Student: A leucine sits in a proline-rich loop of our target, a bacterial pseudouridine synthase. Which residue is it?

The target sequence is: MFRYFVLYKPFGILSQFSGEAHTLKAIGDLPSDVYPVGRLDKDSEGLLLLTNDKALNHHLLHPQFGHRRTYLAQVEGAPDEAALRSLESGVAIKVDGKVYHTKPAKANLKNNAPLLPERDPPIRYRKTVPDAWVELTLIEGKNRQVRKMTAAVGYPTLRLVRWSMEDLTIAGFEVGEVREFEKEEIYKCLRLNPSNLQAKTTGGQGRGKKPFSPKRRKGR

The starting minibinder is: SEEELRERVQALIERLREALRRGSPAEARRVIDEVYDVTKGEVDRELYRELRELMRELRELRRRQQ

Co-folded model of the target and the binder:
Amino acid sequence: MFRYFVLYKPFGILSQFSGEAHTLKAIGDLPSDVYPVGRLDKDSEGLLLLTNDKALNHHLLHPQFGHRRTYLAQVEGAPDEAALRSLESGVAIKVDGKVYHTKPAKANLKNNAPLLPERDPPIRYRKTVPDAWVELTLIEGKNRQVRKMTAAVGYPTLRLVRWSMEDLTIAGFEVGEVREFEKEEIYKCLRLNPSNLQAKTTGGQGRGKKPFSPKRRKGR
Amino acid sequence: SEEELRERVQALIERLREALRRGSPAEARRVIDEVYDVTKGEVDRELYRELRELMRELRELRRRQQ
């Protein structure tokens, strides 16, 4: 039976169950058979989906499907239009020791502060330096990508919250809160049709974990 | 309109204060959800500071009731 949970991951918690401290074990009321879909950095907050639906997990994590992830980044300084246009067109960042040019993105400077729970611990910032909020929507997720992008355009990130995956959001969540979703609701929010994933599942999911389908495409 | 939106949000803030005063974190959460729905998650600085303080109170209320 597939189950789906959305967590507002707190700052300082690893996106994993294994380990001695500061793991998802600190978050109560999760079944032993669900796993996080991807990762958030330890020093990031926000939306973390957990499920035992392997087809959904694969689909959301595979880069070819281009699922949108929206972040709210509190940055040091006041980004100008040139910085926002650079974020949208792509910036050079280092990933695994190599230069990577980020894909097109959406970037908006927030006119008003986003309504978020207070971070614990509070951010460290200088009172004499302005801060601002940038909403950044990506179709990729390289290691620490949002932080590297904002730094590359001159506006280091002070706080990073993953706000949404497609229409799935943490609006109204408290820090550390877990909510369970029904399959139909989660697929609707993610803009997915279960029938499409079922067709993919019969054609190419994970080698060695299920019987080979006679109609399976080669190389999948 | 902006005037109607601000009035709706202020009414929700009063409901949130009442829920917190009564020690009802479930009702407080429902009001916060409605704030997000009405505002699309964005409020002016004055409302932001007020809502953040109330959210801090909700966090403390939940901690005491655990």
């Amino acid at each position: 039976m597939f189950r789906y949970f959305v967590l507002y991951k707190p700052f300082g918690i690893l996106s994993q169950f294994s380990g001695e401290a500061h793991t998802l074990k600190a978050i109560g009321d999760l079944p032993s058979d669900v796993y996080p879909v991807g990762r958030l950095d330890k020093d990031s907050e926000g939306l973390l989906l957990l499920t035992n639906d392997k087809a959904l997990n694969h689909h959301l994590l595979h880069p070819q499907f281009g699922h949108r992830r929206t972040y709210l980044a509190q940055v040091e300084g006041a980004p100008d239009e040139a910085a926002l246009r650079s974020l949208e067109s792509g910036v050079a960042i280092k990933v695994d020791g190599k230069v990577y040019h980020t894909k097109p993105a959406k970037a908006n400077l927030k006119n008003n502060a986003p309504l978020l729970p207070e971070r614990d611990p509070p951010i460290r910032y200088r009172k004499t330096v302005p801060d601002a909020w940038v909403e950044l929507t990506l179709i990729e997720g390289k290691n620490r990508q949002v932080r590297k992008m904002t730094a590359a355009v001159g506006y280091p990130t002070l706080r990073l919250v993953r706000w949404s995956m497609e229409d799935l959001t943490i609006a109204g969540f408290e820090v550390g809160e877990v909510r369970e979703f029904e399959k139909e609701e989660i697929y609707k929010c993610l803009r997915l049709n279960p029938s499409n994933l079922q067709a993919k599942t019969t054609g190419g999911q994970g080698r060695g974990k299920k019987p080979f389908s006679p109609k399976r495409r080669k190389g999948r | 309109s902006e005037e109607e939106l601000r009035e709706r949000v202020q009414a929700l803030i009063e409901r949130l204060r009442e829920a917190l005063r009564r020690g009802s974190p479930a009702e407080a959460r429902r009001v916060i959800d409605e704030v997000y729905d009405v505002t699309k998650g964005e409020v002016d600085r004055e409302l932001y500071r007020e809502l953040r303080e109330l959210m801090r109170e909700l966090r403390e209320l939940r901690r005491r009731q655990q």

Tutor: You mean the target's L115, just after P114. None of the binders we discuss has been made or assayed; their structures and binding outcomes are all predictions. Each round applies substitutions to the incumbent, the best binder so far.

Student: How does L58→H + R62→K look for binding?

Tutor: Unremarkable, with predicted binding about unchanged, so the starting design stays. In the binder's third helix, a leucine becomes more polar and one positive side chain replaces another. Neither design has a reliable placement on the target, so there are no contacts to compare.

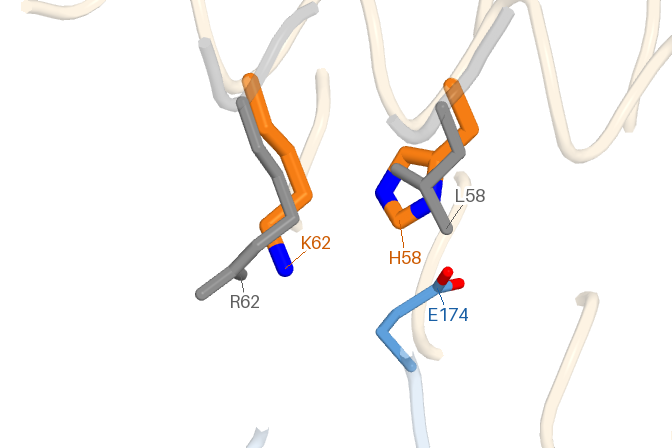
L58→H + R62→K is shown with target E174, with old side chains gray, new ones orange and target residues blue. Throughout, dashed lines are the polar contacts of just the one model drawn; the description keeps to bonds found in a majority of the models.

Student: Does the D33→F + L51→P variant retain less affinity than the incumbent?

Tutor: Yes, it is predicted to retain less. The second helix trades an acid for an aromatic ring, and the third receives a proline. Proline may disrupt that helix, but neither design docks clearly enough to reveal a cause.

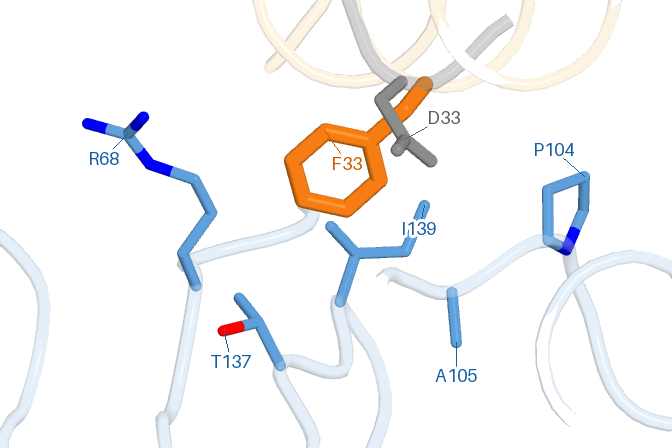
D33→F is shown with target R68, P104, A105, T137 and I139, the old binder overlaid on the new pose.

Student: Could D33→N + E42→K give the binder a tighter hold?

Tutor: No, a looser hold is expected. The second helix loses a negative charge, and the following loop has one reversed. With the binding position still uncertain, contacts cannot explain the decline.

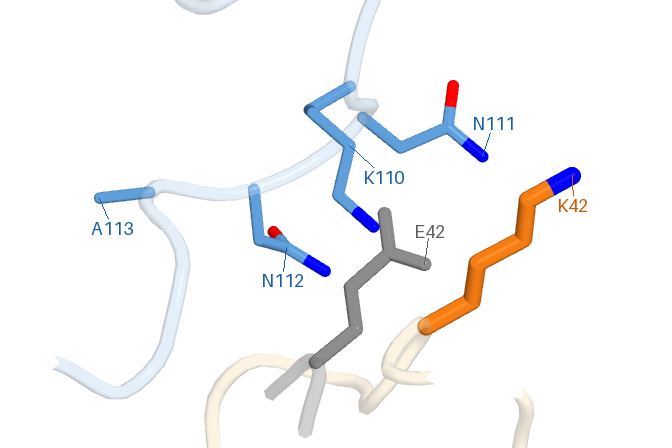
E42→K is shown with target K110, N111, N112 and A113.

Student: Is Y36→L + M55→Y an upgrade?

Tutor: No, a predicted downgrade. The second helix gives up a ring and its hydroxyl, while the third gains them in place of a flexible methionine. No dependable pose emerges, and either substitution could be responsible.

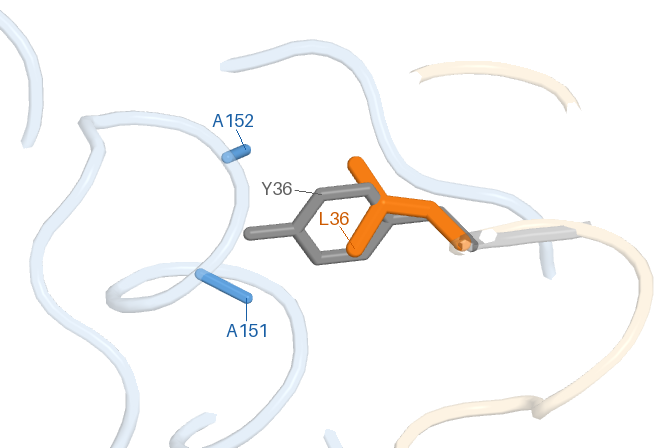
Y36→L is shown with target A151 and A152, the old binder overlaid on the new pose.

Student: How does Y36→W + E42→R + L58→Y look?

Tutor: Poor; computed binding deteriorates. Larger aromatics on two helices and a positive charge in the loop leave the docking unresolved. The starting design remains the incumbent.

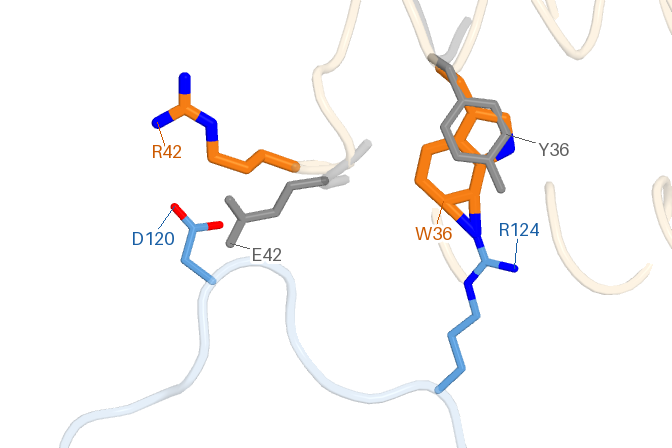
Y36→W + E42→R is shown with target D120 and R124, the old binder overlaid on the new pose.

Student: Does Y48→L + R59→W retain less affinity?

Tutor: No, it is predicted to hold more, and it becomes the incumbent. The binder now adopts a definite pose, with its L48 against target L115 and its W59 against target E174. Leucine suits a greasy partner, and tryptophan can cover the carbon stem of a glutamate. The pair plausibly anchors the third helix at two points, though I cannot divide the credit.

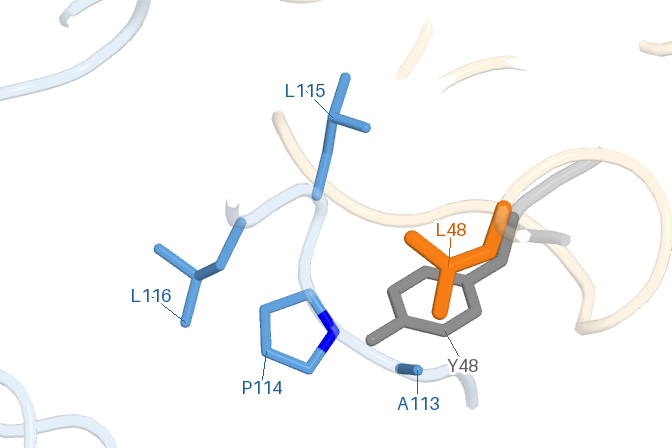
Y48→L is shown with target A113, P114, L115 and L116.

Student: Could R29→H + W59→L tighten the hold?

Tutor: No, the modelled hold is looser. In the incumbent, R29 on the second helix forms a salt bridge with target E177, despite the target's positive R179 nearby, and W59 rests on target E174. Histidine is shorter and mostly neutral, and leucine offers less surface. Either change might explain why the pose becomes uncertain again.

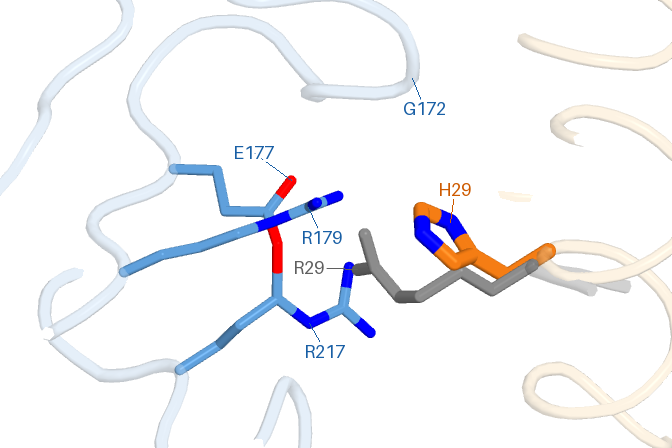
R29→H is shown with target G172, E177, R179 and R217.

Student: Is I32→V + R52→K an upgrade?

Tutor: No, a downgrade in the prediction. Binder position 32 only grazes target G172 either way. On the third helix, R52 hydrogen-bonds to the target's L116 backbone and lies against E118, close to positive R159. Lysine forms a salt bridge with E118 but loses the backbone bond. That bond may matter more than the charge pair, since the variant falls behind even as binder M55 gains contact with target L115.

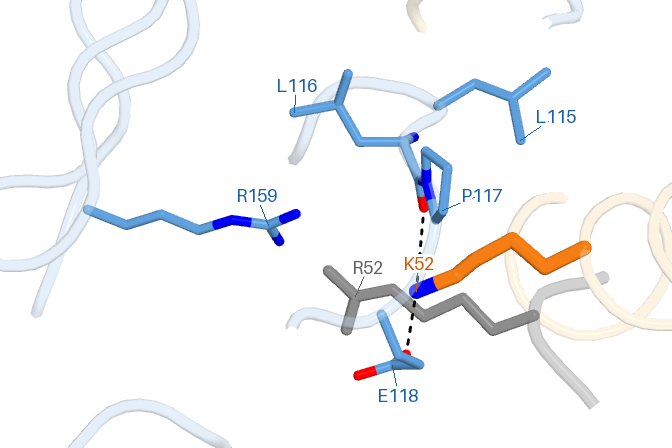
R52→K is shown with target L115, L116, P117, E118 and R159.

Student: How does R29→Y + D44→N + L51→M + R56→K look for binding?

Tutor: Very poor; predicted binding deteriorates sharply, and no clear pose survives. Binder D44 only brushes target N112 and R56 has no steady partner. Suspicion therefore falls on losing R29's salt bridge to target E177, or on disturbing L51's fit against target L115, but neither is isolated.

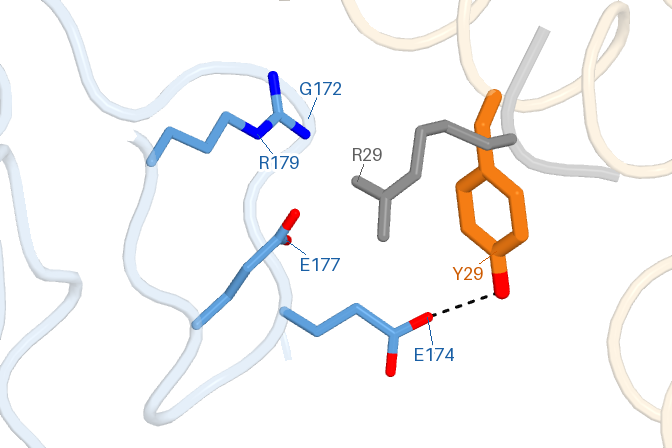
R29→Y is shown with target G172, E174, E177 and R179.

Student: Does D33→N + V35→I + L48→Y retain less affinity?

Tutor: Yes, far less is predicted, and the docking becomes unreliable. The incumbent's D33 and V35 make only glancing contact with target G172 and L115 respectively, whereas its L48 nestles against L115. Tyrosine, the starting residue at 48, may be too bulky there, although the other substitutions could contribute.

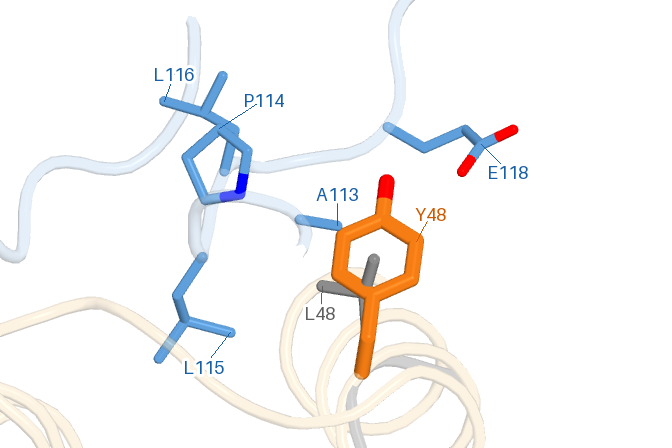
L48→Y is shown with target A113, P114, L115, L116 and E118.

Student: Could E42→F give a tighter hold?

Tutor: Yes, a much tighter predicted hold, making this the incumbent. In the binder's loop, E42 lies against target K110, forms a salt bridge with it and hydrogen-bonds to the N112 backbone. Phenylalanine gives up both polar links and settles among the target's L72, K110, N112, A113 and P114. This substitution comes alone, so it earns the credit. I infer that covering this patch's nonpolar surface is worth more than pairing with its lysine.

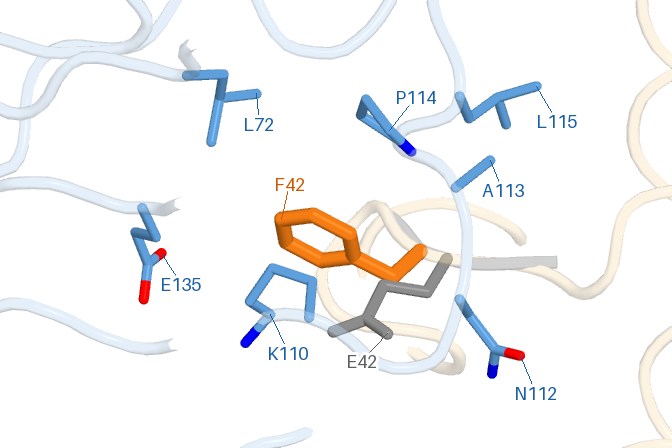
E42→F is shown with target L72, K110, N112, A113, P114, L115 and E135.

Student: Is D37→Y + V43→T + M55→K an upgrade?

Tutor: No, a large predicted downgrade, with no trustworthy pose. The incumbent's D37 has no regular partner, but its loop residue V43 bonds backbone to backbone with target A113, and its M55 presses on target L115. A hydroxyl at 43 or a charge at 55 could be costly to bury beside those nonpolar residues.

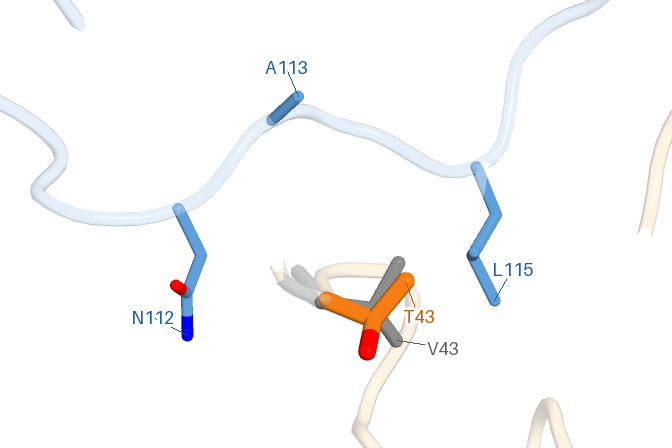
V43→T is shown with target N112, A113 and L115.

Student: How does D37→R + K40→G + R52→Q + W59→E look?

Tutor: Promising: computed binding improves, and all four carry forward. Binder Q52 keeps the bond to the target's L116 backbone and lies along P117 and E118, without arginine's positive charge near R159. That relief may help. Binder positions 37 and 40 have no lasting contacts before or after, and 59 loses its contact with target E174.

Elsewhere, binder R29 and V35 gain packing against target E174 and L115 respectively. Binder R45 bonds to the target's D131 backbone, while Y36 loses its bond to the L115 backbone. With so much shifting, no single cause is established.

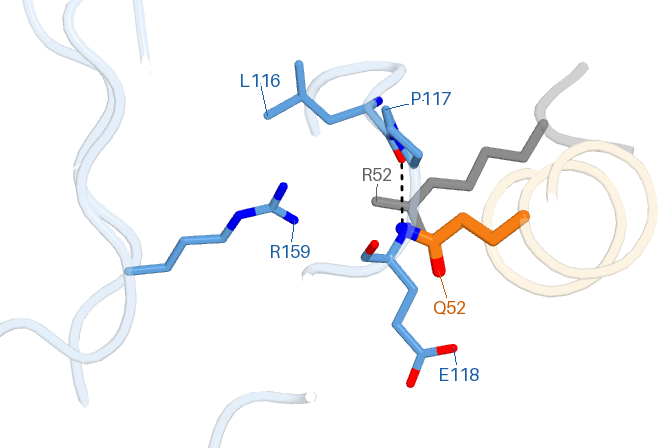
R52→Q is shown with target L116, P117, E118 and R159.

Student: Does G23→E + R29→A + E59→W retain less affinity than that incumbent?

Tutor: No, it is expected to hold more, and it takes over. Binder loop position 23 stays out of steady contact. A29 gives up arginine's packing and salt bridge with target E174, but binder R63 now pairs with that acid, and the restored W59 spreads over target P117, F173 and E174. Binder Y36 also regains its bond to the L115 backbone.

These gains seem to outweigh the costs: binder R62 approaches the target's positive R179, and the contacts from V35 to L115, R45 to the D131 backbone and Q52 to P117 disappear.

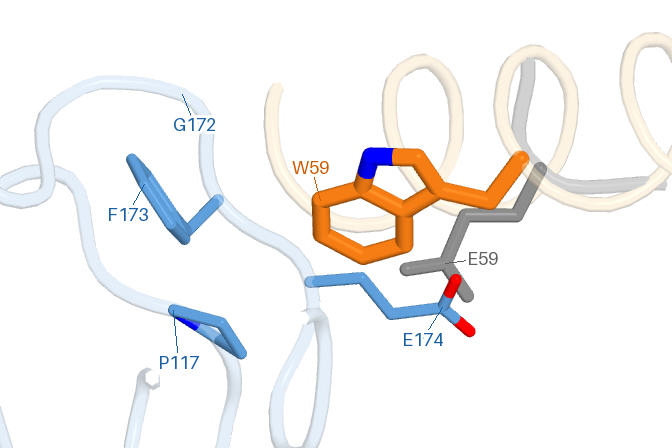
E59→W is shown with target P117, G172, F173 and E174, the old binder overlaid on the new pose.

Student: Could Y36→I + G41→I + D44→P + R45→K strengthen the hold?

Tutor: No, the predicted hold loosens. Binder Y36 hydrogen-bonds to the target backbone at L115 and G172, and packs against both, plus W163 and A171. Isoleucine keeps only A171, which is my likeliest explanation.

In the binder's loop, I41 preserves the backbone bond to target L115 and adds contact with L72 and W163, while position 44 still skims N112. Binder K45 trades a salt bridge with target D131 for packing against N112, and W59 loses target F173.

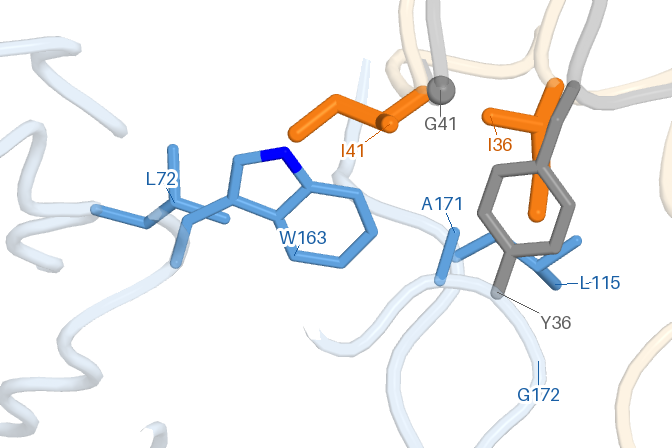
Y36→I + G41→I is shown with target L72, L115, W163, A171 and G172.

Student: Is E2→Q + D44→P an upgrade?

Tutor: Yes, a predicted upgrade, and the new incumbent. On the first helix, E2 has no stable partner, whereas Q2 hydrogen-bonds to target N112. Binder P44 touches N112 as lightly as aspartate does, but might stiffen the loop in a useful shape. Either effect could offset the lost salt bridge between binder R45 and target D131.

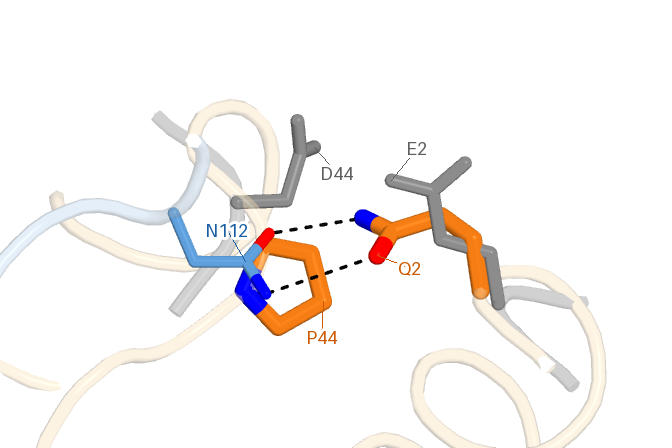
E2→Q + D44→P is shown with target N112.

Student: How does L5→F + L48→E + Q52→R + R56→P look for binding?

Tutor: Poor; modelled binding deteriorates. Binder E48 keeps target A113 but loses L115, and R52 exchanges the L116 backbone bond for packing and a salt bridge with target E118. Binder P56 loses a faint contact with E118 and may distort the third helix, while position 5 hardly reaches target N112 either way.

The binder's M55 also leaves target L115 and G172, and Q2 loses its hydrogen bond. New links from binder R45, W59 and R62 to target N112, G172 and E177, respectively, apparently do not compensate.

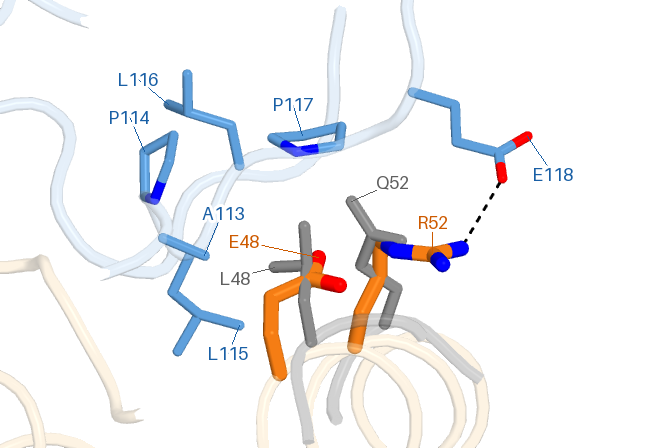
L48→E + Q52→R is shown with target A113, P114, L115, L116, P117 and E118.

Student: Which design is best overall?

Tutor: The incumbent from the E2→Q + D44→P round. Relative to the start, it carries E2→Q + G23→E + R29→A + D37→R + K40→G + E42→F + D44→P + Y48→L + R52→Q + R59→W. It is predicted to bind far better, with a confidently modelled interface.

Its sequence is: SQEELRERVQALIERLREALRRESPAEAARVIDEVYRVTGGFVPRELLRELQELMRELWELRRRQQ

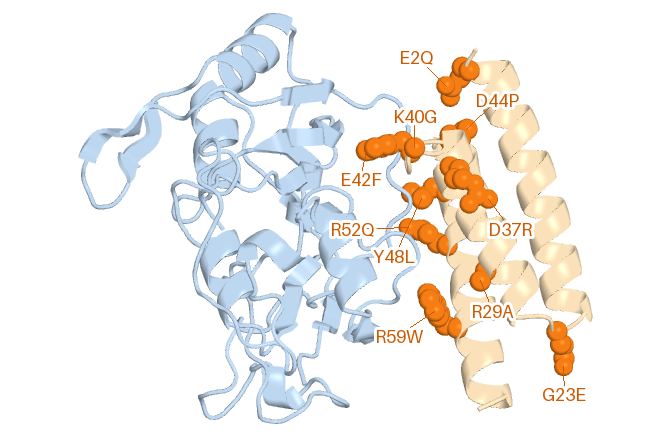
The final complex shows the target in pale blue and the binder in pale orange, with side chains that differ from the start as orange spheres.

Student: So what does this target want from a binder?

Tutor: The predictions favor a nonpolar cradle for target L115, built from binder Y36, V43, L48, L51 and M55. Aromatics flank it: F42, the best-supported single choice, covers the patch around target L72 and P114, while W59 meets target F173 and E174, although one improved design does without it.

They also favor hydrogen bonds to the target's backbone. The binder's main chain at 41 and 43 pairs with L115 and A113, tyrosine at 36 reaches L115 and G172, and neutral glutamine at 52 reaches L116. At the edges, binder Q2 bonds to target N112 and R63 pairs with target E174.

The warnings are less certain, because they come from combined substitutions. The predictions argue against polar or charged side chains at binder positions 43, 48 and 55, tyrosine at 48, aliphatic replacements for Y36, and proline within the third helix. At 52, they favor keeping the backbone bond over trading it for a salt bridge with target E118.